Designing a nanobody against an ASCH domain-containing protein

The target, an ASCH domain-containing protein: MKALTVQQPWAWAIFHGKRVENRTQLWSYRGPLAIHAGARWSDRGEDSFLVRSAFREHNRWWDGRTTLPRDPFEMGAIIGVVDLVDVHPDGKRCCPPWGESGYVEHGGRERRRITHLVLENPRALAEPIPCKGALGLWNVPTDIVETINAAVIP

The starting nanobody: EVQLVESGGGLVQPGRSLTLSCAASGFTGRFKKVGWYRQAPGKQRELVAAISKKLKFYADSVKGRFTISRDNAKNSIYLQMNSLRPEDTALYYCAAPKTFLPGGPDYWGQGTQVTVSS

Predicted complex (target, then binder):
């Protein structure tokens, strides 16, 4: 099983309506994808209207007027599984609203076209699985795969 | 099948106490985040108290009067309600999410009525 490390709150959003992840790589892998919530927080994600709207919808105790509270979000753990069904470059804003358009600066001055990872069938875990992440697509250790399969909410 | 069953409601005079219990069954894992909600007639359902692994939350209207607790061995959650007021009159629900992810509950009990009246 492959995994992808995603910063919070974006990782949470994948299980609350975010069906497209934005990267710059064109990976050939398709199939089950473990979502690992990274150790770092995304300020861009915190300020996202789409993320804030999804959080407000699912957390009605929050009035939407403050910064997004960080304490409820799990960090440094696998939080669920999705199906990675397609990977393609952005084509004329092809995946609204979560598919972003344009280019991302990568490694200094190089610009790379945004790619869309199309995600389906989000299945959150009942419990987080603490583990270290890695860059790009990484292989989930066999013992953790067994734990994921036992903990996935149908 | 996941089930949440509340008990302990009743009719009490103002200033008295009640203890609500919530028994949980059918969870694939141990339930970690459980909340007590209430709904008064004509009002929306509101969060009263919640408990997670390390943290407790209380609505401002019940702080200092209500205490949430958990018995993991019995898969049970309790709400101790002291110094009850007529405005605490409501149908009280136990609720839990499917997951640890932030969000509203997915499983609800049928509720237990609390009536605070002279």
């Amino acid at each position: 099983m492959k995994a992808l490390t995603v910063q919070q709150p974006w990782a949470w959003a994948i299980f609350h309506g975010k069906r497209v992840e934005n990267r710059t790589q064109l990976w050939s892998y398709r199939g089950p994808l473990a979502i690992h919530a990274g150790a770092r927080w995304s300020d861009r994600g915190e300020d996202s209207f789409l993320v804030r709207s999804a959080f407000r919808e699912h957390n009605r105790w929050w009035d939407g007027r403050t910064t997004l509270p960080r304490d409820p979000f799990e960090m440094g753990a696998i939080i669920g599984v999705v199906d990675l069904v397609d990977v393609h470059p952005d084509g004329k804003r092809c995946c609204p609203p979560w598919g972003e358009s344009g280019y991302v600066e990568h490694g200094g001055r190089e610009r790379r076209r945004i790619t869309h990872l199309v995600l389906e069938n989000p299945r959150a875990l009942a419990e987080p699985i603490p583990c270290k992440g890695a860059l790009g697509l990484w292989n989930v250790p066999t013992d953790i795969v067994e734990t994921i399969n036992a903990a996935v909410i149908p | 099948e996941v089930q949440l069953v509340e008990s302990g409601g009743g009719l009490v005079q103002p200033g008295r106490s009640l203890t609500l219990s919530c028994a949980a069954s059918g969870f694939t894992g141990r339930f970690k985040k459980v909340g007590w909600y209430r709904q008064a007639p004509g009002k929306q359902r509101e969060l009263v108290a919640a408990i997670s692994k390390k943290l407790k939350f209380y609505a401002d209207s019940v702080k200092g009067r209500f205490t949430i607790s958990r018995d993991n061995a019995k898969n049970s959650i309790y709400l101790q309600m002291n110094s009850l007021r007529p405005e605490d009159t409501a149908l009280y629900y136990c609720a839990a999410p499917k997951t640890f992810l932030p969000g509203g509950p997915d499983y609800w009990g049928q509720g237990t009525q609390v009536t605070v009246s002279s």

Numbering is sequential along each chain, not by an antibody scheme. The target site consists mostly of loops and mixes nonpolar residues (W12, W61, P72, I79) with polar (H16, H58, N59) and acidic ones (D71, E74, E127). Every structure and every effect on binding here comes from computation, not experiment. The starting nanobody, our first lead, has no reliably modelled binding position.

Mutant 1. In this binder, R30->H + K98->V + F100->R is predicted to reduce binding. The swaps remove positive charges from CDR1 and CDR3 and put another in place of a CDR3 aromatic ring. Neither design docks reliably, so contacts cannot explain the loss.

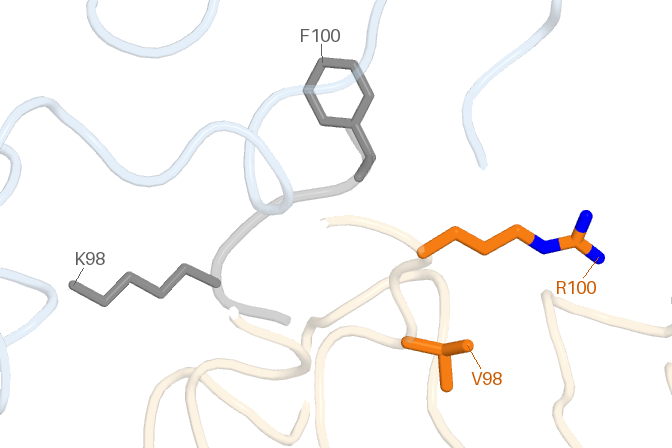
F100->R + K98->V, with the old binder laid onto the new pose, old side chains gray and new ones orange; no target residue (blue elsewhere) is close enough to draw. Each close-up shows one of several predicted models, with close polar atoms joined by dashes; only those that persist from model to model count as bonds in the text.

Mutant 2. The predicted effect of R30->S + F100->L + G103->L is poorer target engagement than the current lead's. CDR1 loses a charge, and CDR3 trades a ring and a flexible glycine for leucines. The placement remains uncertain, and so does the cause.

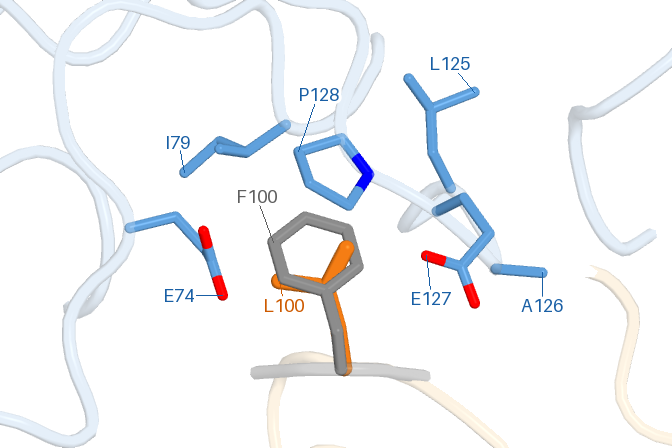
F100->L beside target E74, I79 and L125 to P128.

Mutant 3. After S52->V + L55->T, the predicted affinity is higher. A definite pose appears: in CDR2, V52 rests against target W61 and P72, while T55 grazes target D71. Valine plausibly suits those nonpolar rings better than serine, though neither swap is tested alone. This becomes the current lead.

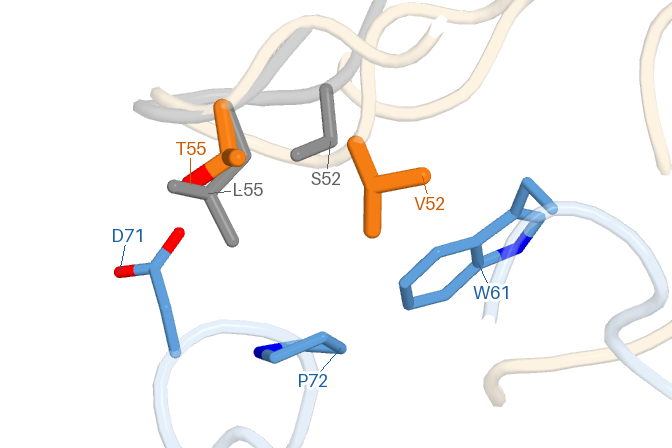
S52->V + L55->T near target W61, D71 and P72, with the old binder laid onto the new pose.

Mutant 4. The expectation is that R30->P + F100->L + P102->N weakens binding. In the lead, R30's backbone hydrogen-bonds to target E127, and F100 lies against target E74, I79 and L125 to P128. Binder P102 touches target W12, F55 and P72, and its backbone bonds to W12 and H16. The mutant has no dependable pose, perhaps because both CDR3 swaps give up nonpolar packing.

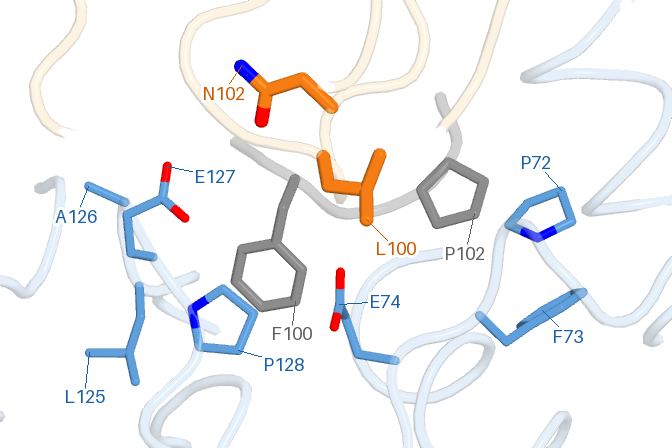
F100->L + P102->N with target P72 to E74 and L125 to P128.

Mutant 5. In this binder, T99->G + G103->F + G104->N reduces modelled binding. The lead's T99 hydrogen-bonds to the backbone of target L125, while its G103 and G104 backbones bond to target N59 and H58, respectively. Losing the hydroxyl and relocating glycine may reshape CDR3, but the mutant cannot be placed well enough to tell.

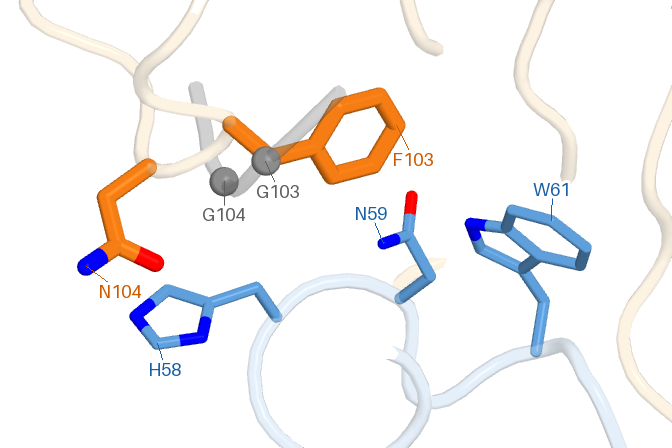
G103->F + G104->N near target H58, N59 and W61.

Mutant 6. With K54->L + F100->M, computed target engagement falls below the current lead's. Binder K54 had offered a backbone hydrogen bond to target D71, and the pose is now uncertain. Flexible methionine may be a poor substitute for the flat ring against target L125 to P128.

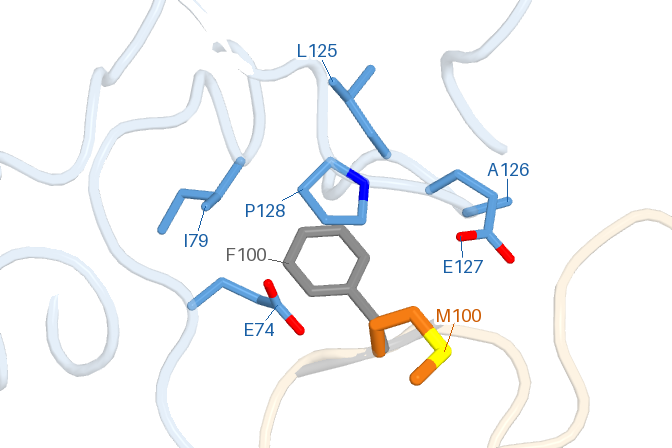
F100->M beside target E74, I79 and L125 to P128.

Mutant 7. After R30->N + F100->Y + P102->I, the predicted affinity is far lower. All three positions contact the target in the lead, and no clear pose survives. Tyrosine's hydroxyl or branched isoleucine might crowd the CDR3 interface, but their effects cannot be separated.

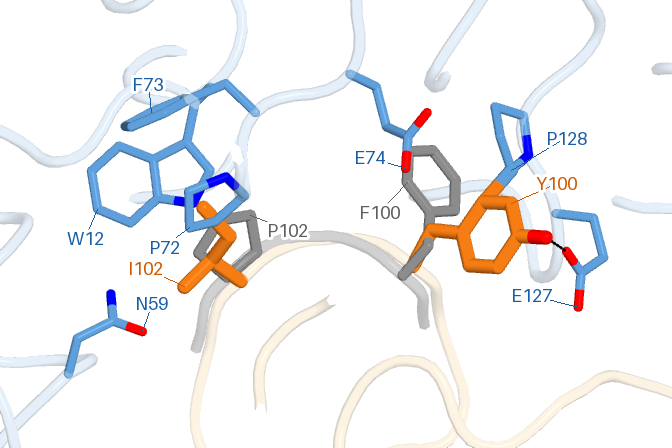
F100->Y + P102->I among target W12, N59, P72 to E74, E127 and P128.

Mutant 8. The prediction is that K53->Y + P102->L leaves binding about unchanged. Binder Y53 still touches target D71 and P72 but loses lysine's hydrogen bond, and L102 sits against target F55, P72 and F73. Binder K32 gains a salt bridge to target E74, while binder K54, G103 and G104 lose backbone hydrogen bonds. Gains and losses seem to cancel, and the lead stays.

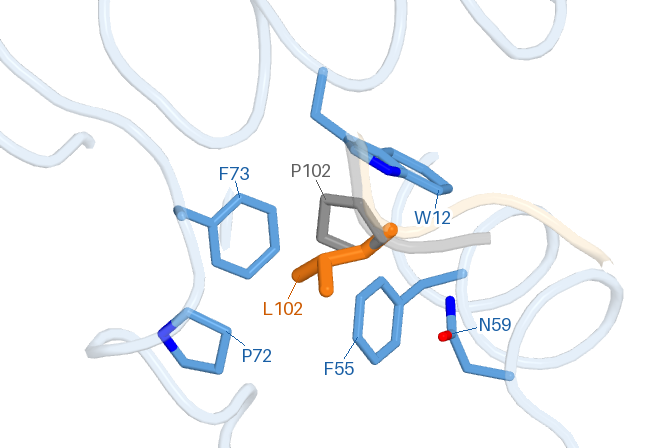
P102->L among target W12, F55, N59, P72 and F73.

Mutant 9. In this binder, R30->E + T99->D is expected to reduce binding. Acids replace residues that bonded to target E127 and L125, and the docking becomes unreliable. Repulsion from negatively charged E127 is a reasonable inference.

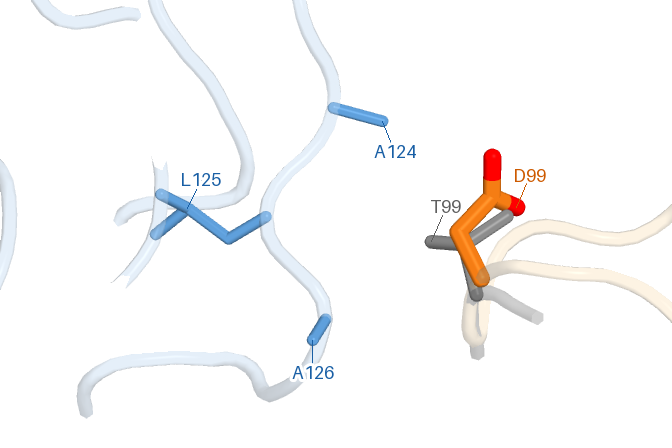
T99->D beside target A124, L125 and A126.

Mutant 10. The modelled effect of F57->M + P102->A is weaker engagement than the current lead's. CDR2 loses the ring that met target W61, and CDR3 loses the proline next to target W12. Reduced packing could be responsible, although there is no trustworthy pose to check.

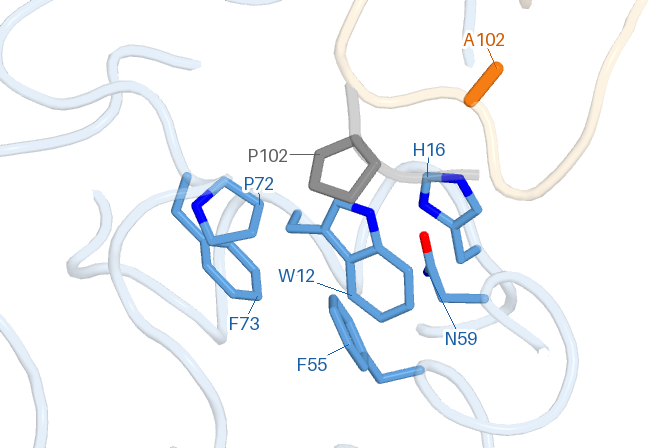
P102->A near target W12, H16, F55 and P72, with the mutant laid onto the earlier design's pose.

Mutant 11. After K33->I + P102->D, the predicted affinity is far higher. In CDR1, K33 had no steady contact, whereas I33 leans on target W61. Binder D102 hydrogen-bonds to target W12 and H16 through its side chain, where proline used its backbone. A carboxylate probably suits these ring NH donors, though the credit cannot be divided between the swaps. Binder K32 also gains a salt bridge to target E74. Both swaps join the lead.

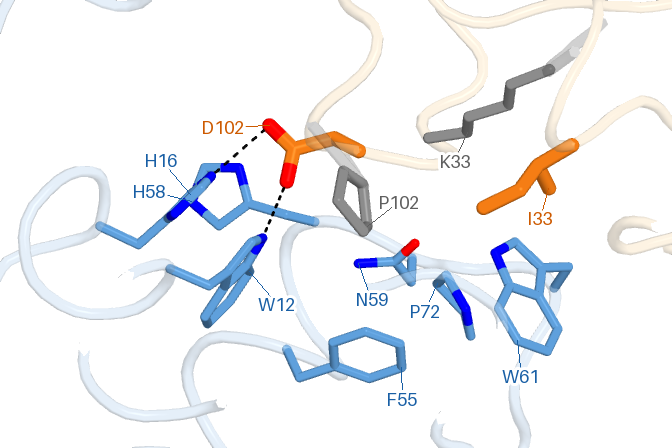
P102->D + K33->I among target W12, H16, H58, N59 and W61.

Mutant 12. The expectation is that R30->P + K32->R + G103->H strengthens binding. Binder position 30 gives up its salt bridge to target E127, but position 32 takes it over, leaving target E74 to binder K53. Binder H103 keeps the backbone bond to target N59 and adds contact with W61 and P72. Binder V34 also replaces I33 against W61. The rearranged charge pairs and added packing may both help, and all three swaps carry forward.

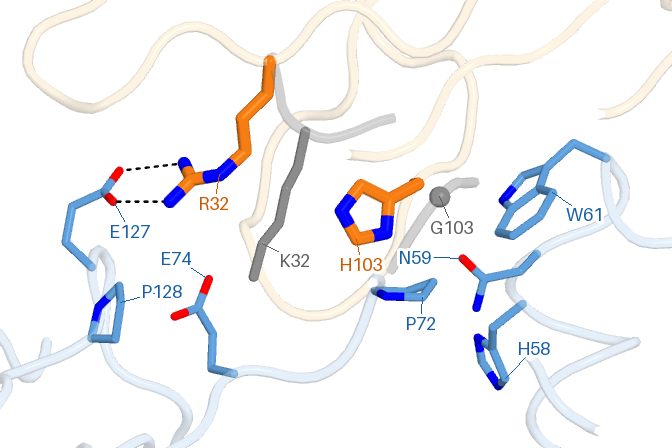
G103->H + K32->R with target N59, W61, P72, E74 and E127.

Mutant 13. In this binder, F57->I + F100->L + L101->R sharply reduces predicted binding. The lead's L101 nestles among target W12, F15, H16 and I79, a largely nonpolar pocket where arginine's charge is probably costly. Two contacting aromatic rings go as well, and the pose is no longer well defined.

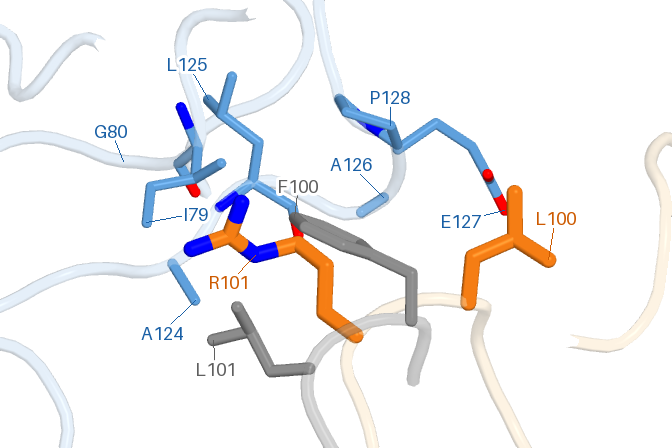
L101->R + F100->L near target I79, G80 and A124 to P128, with the mutant laid onto the earlier design's pose.

Mutant 14. With F57->N + F100->L, computed engagement drops far below the current lead's. Binder N57 exchanges packing along target W61 to D63 for a hydrogen bond to W61's backbone. Binder L100 reaches only target P128, suggesting that leucine cannot cover the surface phenylalanine spans.

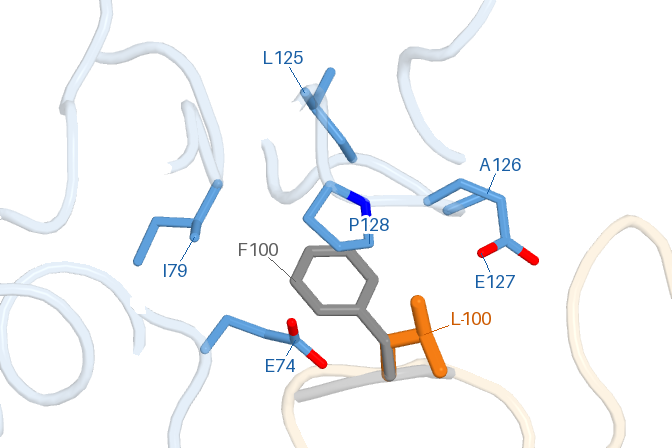
F100->L beside target E74, I79 and L125 to P128.

Mutant 15. After K54->R + F57->N + G104->R, the predicted affinity is higher. Binder R54 keeps its backbone bond to target D71 and adds packing and a salt bridge. Binder R104 lies along target H58 and hydrogen-bonds to it, where glycine hardly reached. Arginine's length and hydrogen-bond donors plausibly help at both places. Binder N57 again bonds to target W61's backbone, which suggests, without proving, that F100->L drove the previous loss. All three swaps are kept.

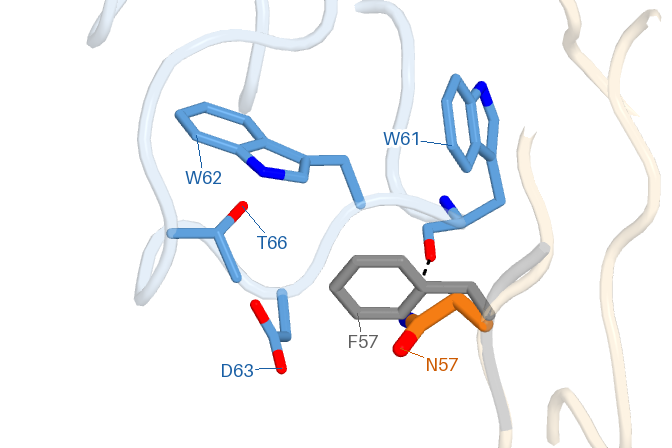
F57->N near target W61, W62, D63 and T66.

Mutant 15 is the best design overall, with a confidently modelled interface and far better predicted binding than the start. It carries R30->P + K32->R + K33->I + S52->V + K54->R + L55->T + F57->N + P102->D + G103->H + G104->R.

Its sequence: EVQLVESGGGLVQPGRSLTLSCAASGFTGPFRIVGWYRQAPGKQRELVAAIVKRTKNYADSVKGRFTISRDNAKNSIYLQMNSLRPEDTALYYCAAPKTFLDHRPDYWGQGTQVTVSS

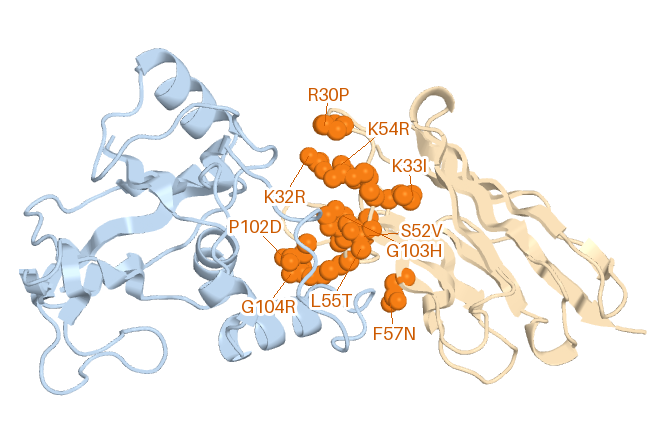
The whole final complex, with the target pale blue, the binder pale orange and side chains that differ from the start as orange spheres.

What does this target want? In CDR3, the predictions favor phenylalanine at 100 against target L125 to P128, a nonpolar leucine at 101 beside target F15 and I79, and aspartate at 102 to accept hydrogen bonds from target W12, H16 and N59. Binder H103 and R104 extend that network along target N59 and H58.

Elsewhere they favor small or aliphatic binder side chains (V34, L47, A50, V52, T55) around target W61, and positive charges at binder 32, 53 and 54, facing target E127, E74 and D71, respectively. They disfavor acids at binder 30 and 99, arginine at 101 and, most consistently, replacing F100: every mutant that does so fares worse. Because the swaps always come in groups, each single-position preference remains an inference.